Recognition of a periplasmic-binding domain by a helical minibinder

The site on this Fe/B12 periplasmic-binding domain-containing protein from Solirubrobacterales poses a mixed chemical problem. Nonpolar side chains lie among glycine-containing loops with exposed backbone, and arginine and lysine add positive charge. A partner must cover the nonpolar surface while compensating the polar groups that it strips of water.

Target sequence: MAPTALRTIAATAVALALGAAAADAAPRRVVALTPFTANTAARIGLTPIAIGQTLGGQDRFAPELRGVPRLALSHPSGPNIEQLAARRPQLVLSAPVWRKGHGAMRRLKMPVLESEPRTVAQVATQTRRIGRALGRSAAANRRAAFIDRRVAAITRGIRRRPTVLLVLGVGRTSYAMLANSWGGDVVRRAGGRLLTQGLRAGDGYARISDEAVVARNPDIIIAVPHGESKDYARQAAYLRTKAGWRTTRAARNGRVYVATGNSLLQPYDDVYLTIRDVRRLFLKNL

Starting binder, 94 residues in three helices: MTKEEFLELAEENLEYIEELYEEIKEEEKDKKKMKKLKKKYDIHMKFWKAEIKKFKESDEDDSDEEVNDDMFAILFTMSYFINYLKSILKKLKS

This is the structural model for those sequences.
């Protein structure tokens, strides 16, 4: 009768030993090129040796990342490849925006994992994927479940859905962020009704003219900054008075906002905080 | 976006980047800063021009997720660099 108890103990010991062996073989020198990958690695217990610069707005890097070296955008495909290779990463956590650089990274013997959610629903899946790559599946599974619970909690009981136009400037052109963009999905999950009918784009960003903004006449306009500009108050004042836009319900009611944070532009693991902020700051818990 | 819309916008962005760079060249008196900026500018412009050329010669369209990712990455990194140059120019004129 001892065999059953011994088998149970042995199965547990084998599982623990395999977990320990996986942790010992897991990469230790990890570079994370995006906020989602950097925060996720830190939150599941592996501080990257370097993290990528954000693409605009105030970052929300996890506190564990304070003091971690930041990699500047020195090439359109990401950080300088030779400088990255000199750090001898055992794994580079990256995203599609840097994909053009991934071939060069691999030729220099740096393995690359693309892991970036395109929607709020994908955050848990991509978190678990990072956990597997780092040999931290148990921590990643707990983090993913926590994220799903927080998202469910913050989105419960939404009653009003004001119309929202979420815009990104690219050069001299404005783009509406559609439901298949990260920021569009976040705003939709927060309770905004995107005014994007008839707009299509596979990448989730559709050109929009000032006349189309006026014709759609949203309750709320949210501009997403990117790049190194930090004059958000001046941007907001300009948008509120911009010819045509000032006739919208959003402008007349003082509901033209510039999102100063990075998290509508780039994915974050703690997306429930972004949803909370959208609801509180821009949708006014309507 | 369509491949045609992407190419139009990418070409517009290249022209705008060239305009901003030339204006900085007229305003920036520090030769070390200008040499550093020129090196970064040349690397970026060479990369984007090569990518745009590949798209012009390609049969691919916006039905492919990786093609959409590539178009977005190019435009997005261009927009980032435009704002970088604008930030430099603003400091020079203040």
């Amino acid at each position: 009768m001892a065999p059953t108890a011994l088998r149970t103990i042995a199965a547990t010991a084998v599982a623990l030993a395999l977990g320990a062996a996986a942790a010992d073989a897991a990469p230790r020198r990890v570079v994370a090129l995006t906020p989602f990958t950097a925060n996720t690695a830190a939150r599941i217990g592996l501080t990257p040796i370097a993290i990528g610069q954000t693409l605009g707005g105030q970052d929300r890097f996890a506190p564990e990342l304070r003091g971690v070296p930041r990699l500047a955008l020195s090439h359109p495909s990401g950080p300088n490849i030779e400088q990255l290779a000199a750090r001898r990463p055992q794994l580079v956590l990256s995203a599609p925006v840097w994909r053009k650089g991934h071939g060069a990274m691999r030729r220099l013997k740096m393995p690359v994992l693309e892991s970036e959610p395109r929607t709020v629903a994908q955050v848990a899946t991509q978190t678990r994927r990072i956990g597997r790559a780092l040999g931290r599946s148990a921590a990643a599974n707990r983090r993913a479940a926590f994220i799903d619970r927080r998202v469910a909690a913050i989105t419960r009981g939404i009653r009003r859905r004001p119309t929202v136009l979420l815009v990104l400037g690219v050069g001299r052109t404005s783009y509406a962020m559609l439901a298949n963009s990260w920021g569009g999905d976040v705003v939709r999950r927060a309770g905004g009704r995107l005014l994007t009918q008839g707009l299509r784009a596979g990448d989730g960003y559709a050109r929009i003219s000032d006349e189309a903004v006026v014709a759609r006449n949203p309750d709320i306009i949210i501009a997403v900054p990117h790049g190194e500009s930090k004059d958000y108050a001046r941007q907001a004042a300009y948008l509120r008075t911009k010819a045509g836009w000032r006739t919208t319900r959003a402008a007349r009611n003082g509901r033209v906002y510039v999102a100063t944070g990075n998290s509508l532009l780039q994915p974050y693991d703690d997306v429930y905080l972004t949803i909370r902020d959208v609801r509180r700051l821009f949708l006014k818990n309507l | 976006m369509t491949k045609e819309e992407f190419l139009e916008l990418a070409e517009e962005n290249l022209e705008y980047i060239e305009e901003l760079y030339e204006e900085i060249k007229e305003e920036e008196k520090d030769k070390k800063k200008m040499k550093k900026l020129k090196k970064k500018y040349d690397i970026h412009m060479k990369f984007w021009k090569a990518e745009i050329k590949k798209f012009k010669e390609s049969d691919e369209d916006d039905s492919d997720e990786e093609v959409n990712d590539d178009m977005f990455a190019i435009l997005f990194t261009m927009s980032y660099f435009i704002n970088y140059l604008k930030s430099i120019l603003k400091k020079l004129k203040s």

All structures and outcomes here are computed predictions, and none comes from an assay. Each step makes one or two replacements in the parent, meaning the best design so far.

1. E51I with D70A is predicted to destabilize the complex severely. In the parent, binder E51 on helix 2 and D70 on helix 3 both pack against target K100 and form salt bridges with it. The variant cannot be placed reliably on the target. Leaving the lysine without either carboxylate is a plausible cause, although the two losses cannot be weighed separately. The parent stays.

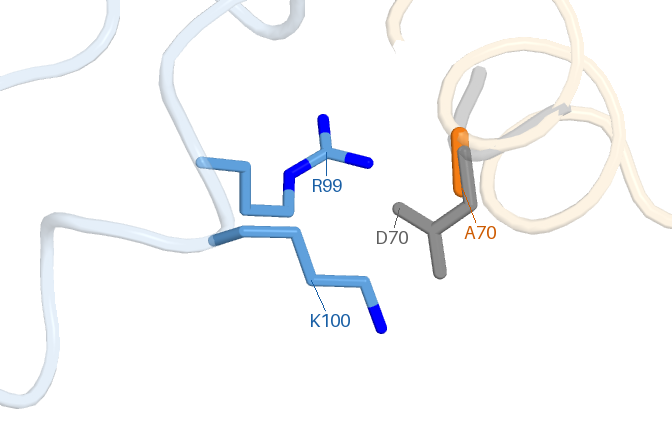
D70A near target R99 and K100, with the variant laid onto the parent's pose; close-ups show the old side chain in gray, the new one in orange and target residues in blue. Dashes in these pictures mark polar contacts in a single prediction; the text counts only contacts that most of the models share.

2. If F47A is introduced, the predicted verdict is a large impairment, again without a dependable pose. The parent's ring projects from helix 2 against target H75, P76, S77 and K100. A methyl group cannot cover that surface, which suggests that the ring anchors this helix. F47 is retained.

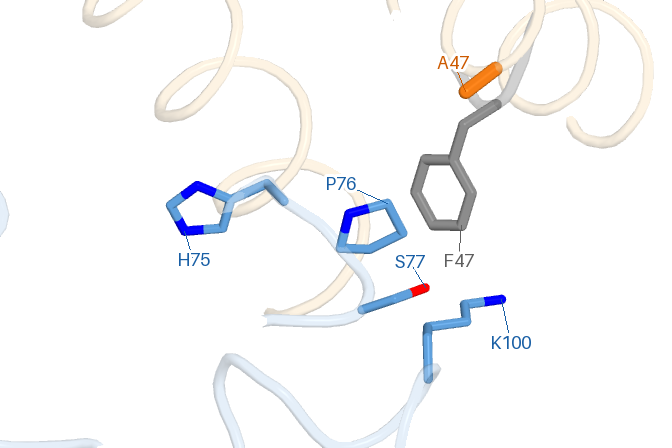
F47A beside target H75, P76, S77 and K100.

3. When E12D and K90S enter the parent, predicted binding improves. On helix 1, the shorter acid exchanges a salt bridge with target R207 for one with R172. On helix 3, K90 pairs with target D231 but lies near the like charge of R234, whereas serine gives up the pair and hydrogen-bonds to R234. Relief of repulsion or a better placed acid could account for the gain. Both replacements are carried forward.

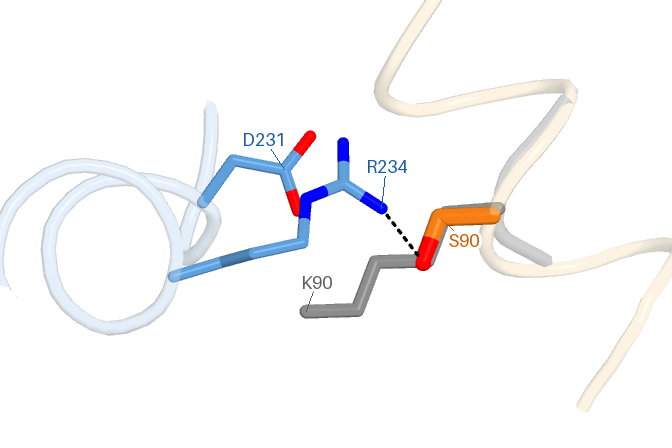
K90S with target D231 and R234.

4. Judged against the parent, the variant with F55R and N68Q has a firmer modelled hold. Binder N68 on helix 3 only grazes target D203, and the longer glutamine also brushes G202. F55 on helix 2 has no lasting target contact, while arginine brings a like charge near target K100. These contacts do not explain the improvement. Both replacements join the parent.

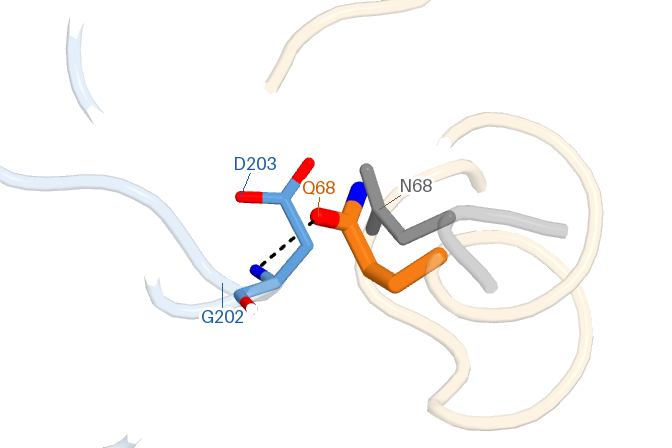
N68Q beside target G202 and D203.

5. The pair Y16Q and S79N is predicted to underperform the parent by a wide margin. Binder S79 on helix 3 fits against target V170 and H226, hydrogen-bonding to H226 and the G171 backbone. Asparagine loses those bonds and makes only glancing contacts, perhaps because it is too large. On helix 1, Q16 rests on target R172 as tyrosine does, but binder D12 loses its bridge to that arginine. Either replacement may contribute, and neither is kept.

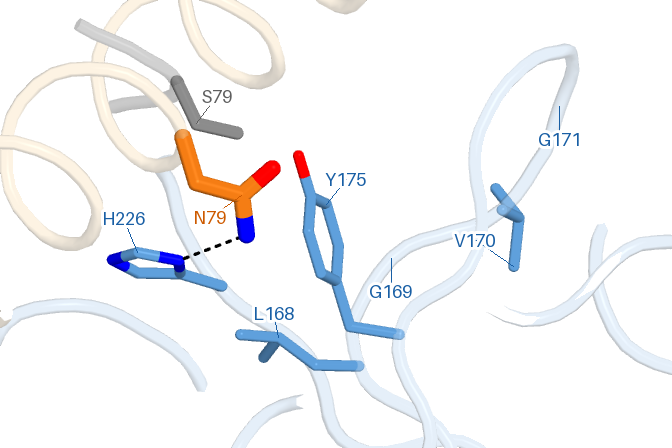
S79N among target L168, G169, V170, G171, Y175 and H226.

6. The computed outcome of M1Q with F72L is a less stable complex. At the binder's amino terminus, glutamine turns a faint contact into hydrogen bonds with target D203 and the Y205 backbone. On helix 3, L72 still meets both residues, but binder S79 and N83 each lose a hydrogen bond. Leucine may seat the helix less well than a flat ring, though its effect is not isolated. The parent stands.

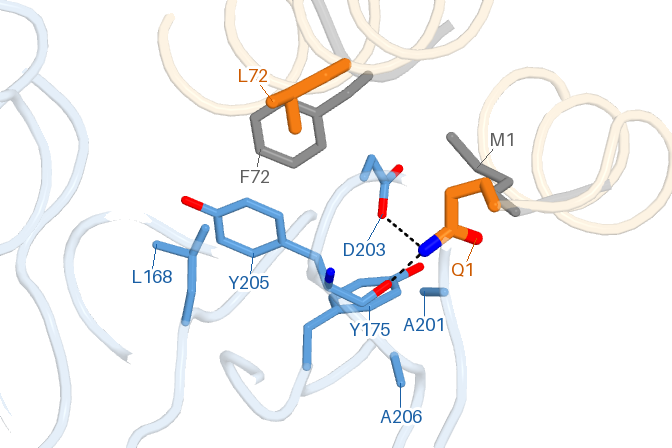
F72L and M1Q with target L168, Y175, A201, D203, Y205 and A206.

7. If L9V is introduced, the expected verdict is improvement. Leucine on helix 1 lies against target T173 and R207. Valine keeps only T173, while binder E5 now reaches target R207 and hydrogen-bonds to Y175. The smaller side chain seems to let the neighbouring helical turn settle against the target. V9 is carried forward.

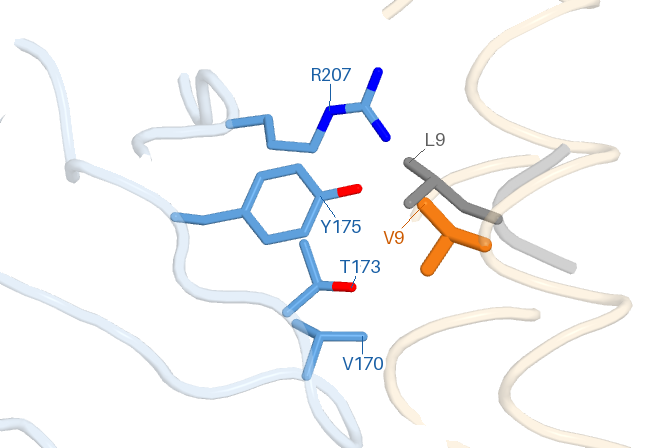
L9V with target V170, T173, Y175 and R207.

8. When I82L is made, predicted binding is essentially unchanged. Either isomer on helix 3 just skims target G171, so the position of the branch appears to matter little. A new contact between binder T77 and target P76 brings no evident benefit, and I82 stays.

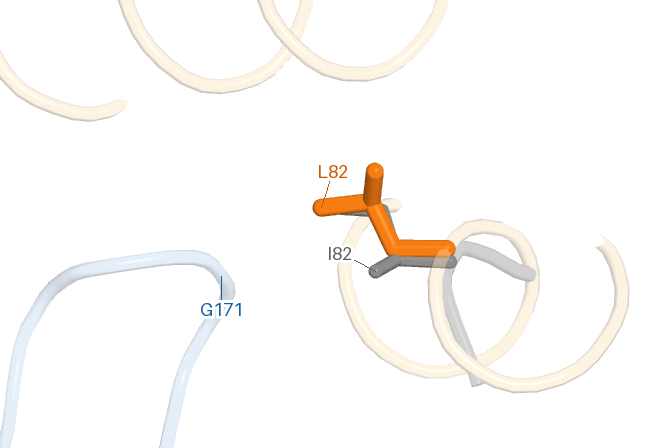
I82L beside target G171.

9. Against the parent, the modelled hold of the variant with E51H and S90A is neither firmer nor looser. Histidine keeps the packing on target K100 without the salt bridge. Binder S90 has no persistent target contact in this parent, nor does alanine. The bridge from E51 thus appears dispensable, at least while binder D70 remains. Neither replacement is adopted.

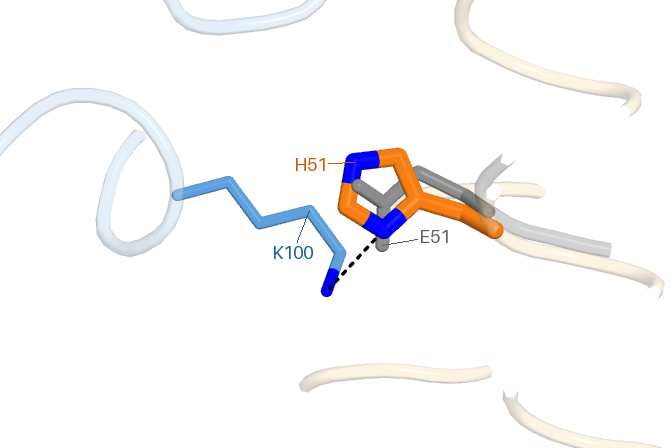
E51H beside target K100.

10. The pair E66K and Y80F, both on helix 3, is predicted to match the parent. Phenylalanine forfeits the hydrogen bond to target Q53 but preserves ring contacts with L55, H226 and G227, suggesting that the hydroxyl adds little. Binder position 66 hardly reaches target R99 with either charge, which may explain why reversal is tolerated. The parent is unchanged.

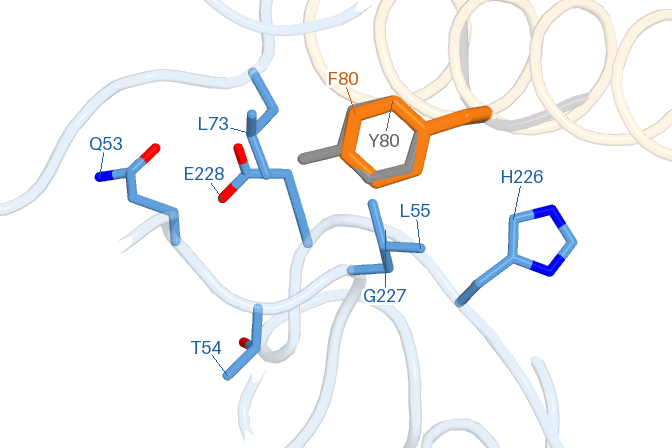
Y80F among target Q53, T54, L55, L73, H226, G227 and E228.

11. E19R with F76V is computed to destabilize the complex. Binder F76 on helix 3 nestles among target L55, L168, H226 and L265, whereas valine retains only a light touch on H226. On helix 1, arginine abolishes the salt bridge from E19 to target R172 and finds no stable partner. Lost burial and lost charge pairing are both credible causes. Neither replacement is kept.

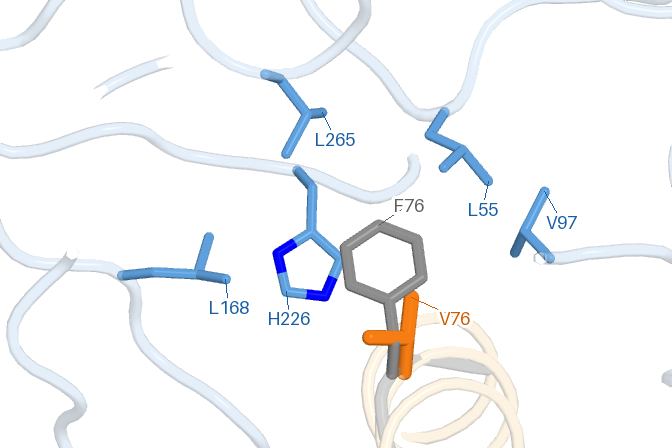
F76V with target L55, V97, L168, H226 and L265.

12. If Y16Q and F76V are introduced together, the prediction is impairment. Valine again falls short of the target's leucine cluster, and Q16 keeps target R172 but loses the tyrosine's contact with G171. Two setbacks sharing F76V point to a need for bulk there, although neither tests it alone. The parent stays.

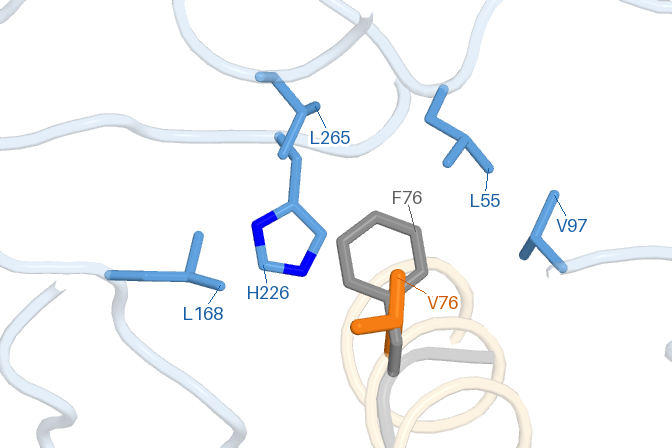
F76V, here from the variant that includes Y16Q, with target L55, V97, L168, H226 and L265.

13. When N13Y and E65M enter the parent, predicted binding weakens. Binder N13 on helix 1 scarcely meets the target, while tyrosine lies against target V170 and G171 and hydrogen-bonds to T173 and the V170 backbone. On helix 3, methionine touches target R118 and G202 but cannot preserve the salt bridge to R118. Binder E5 also loses its bond to target Y175. The losses may outweigh the added contacts, and the pair is set aside.

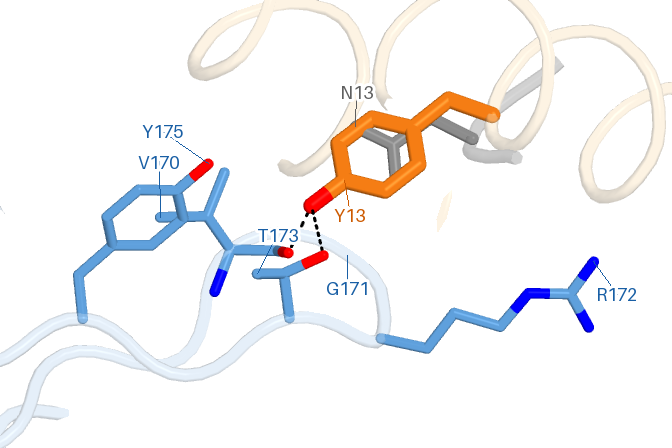
N13Y with target V170, G171, R172, T173 and Y175.

14. Judged against the parent, the variant with E51L and S79A has a looser predicted hold. Leucine packs against target K100 without pairing its charge. Alanine still fits against target V170 and H226 but lacks serine's hydrogen bonds to H226 and the G169 and G171 backbone. Since step 9 tolerates loss of the same salt bridge, the missing hydroxyl is the likelier cause. Neither replacement is retained.

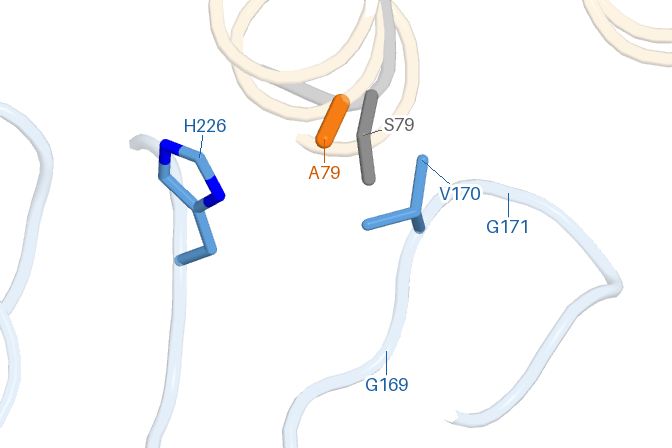
S79A with target G169, V170, G171 and H226.

15. The pair V9L and I82V is expected to underperform the parent. Leucine meets target R207 instead of T173, and binder E5 loses its bond to target Y175. V82 relinquishes a marginal contact with target G171. The result agrees with the preference for valine in step 7, though I82V may contribute. The parent stands.

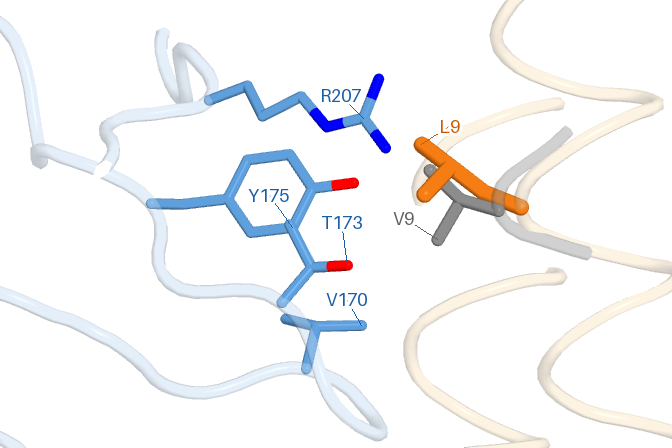
V9L with target V170, T173, Y175 and R207.

The best design is that of step 7, carrying L9V, E12D, F55R, N68Q and K90S. It is predicted to bind far better than the start, with a confidently modelled interface.

Final sequence: MTKEEFLEVAEDNLEYIEELYEEIKEEEKDKKKMKKLKKKYDIHMKFWKAEIKKRKESDEDDSDEEVQDDMFAILFTMSYFINYLKSILSKLKS

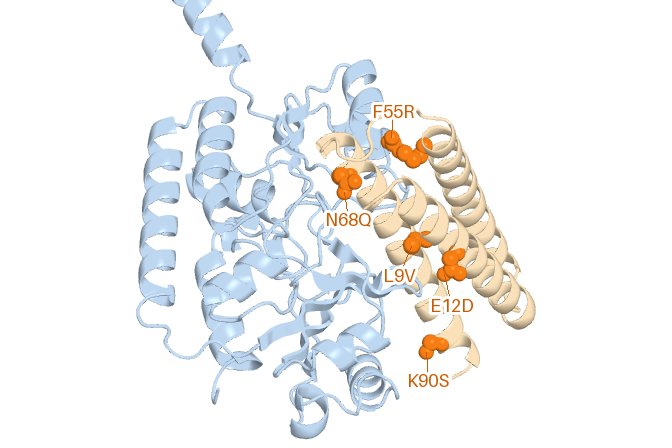
The whole final complex, with the target pale blue, the binder pale orange and side chains that differ from the start as orange spheres.

The predictions favor a binder that combines aromatic packing with acidic partners for the target's positive charges. Binder F47, flanked by H44 and W48, covers the target loop around P76, while F72, F76 and Y80 supply the rings of helix 3. The evidence is most direct for F47, and position 80 appears not to need its hydroxyl. Binder D12 and E19 pair with target R172, E65 and D69 with target R118, and E51 and D70 with target K100. Compact side chains suit two other binder positions: valine at 9, and serine at 79, where the hydroxyl reaches exposed target backbone.

The same predictions argue against alanine at binder position 47 and leucine at 9. With less certainty, because the replacements come in pairs, they disfavor shrinking F72 or F76, enlarging S79 or removing its hydroxyl, replacing Y16 with glutamine, giving up the acids at 19 or 65, and removing both acidic partners of target K100.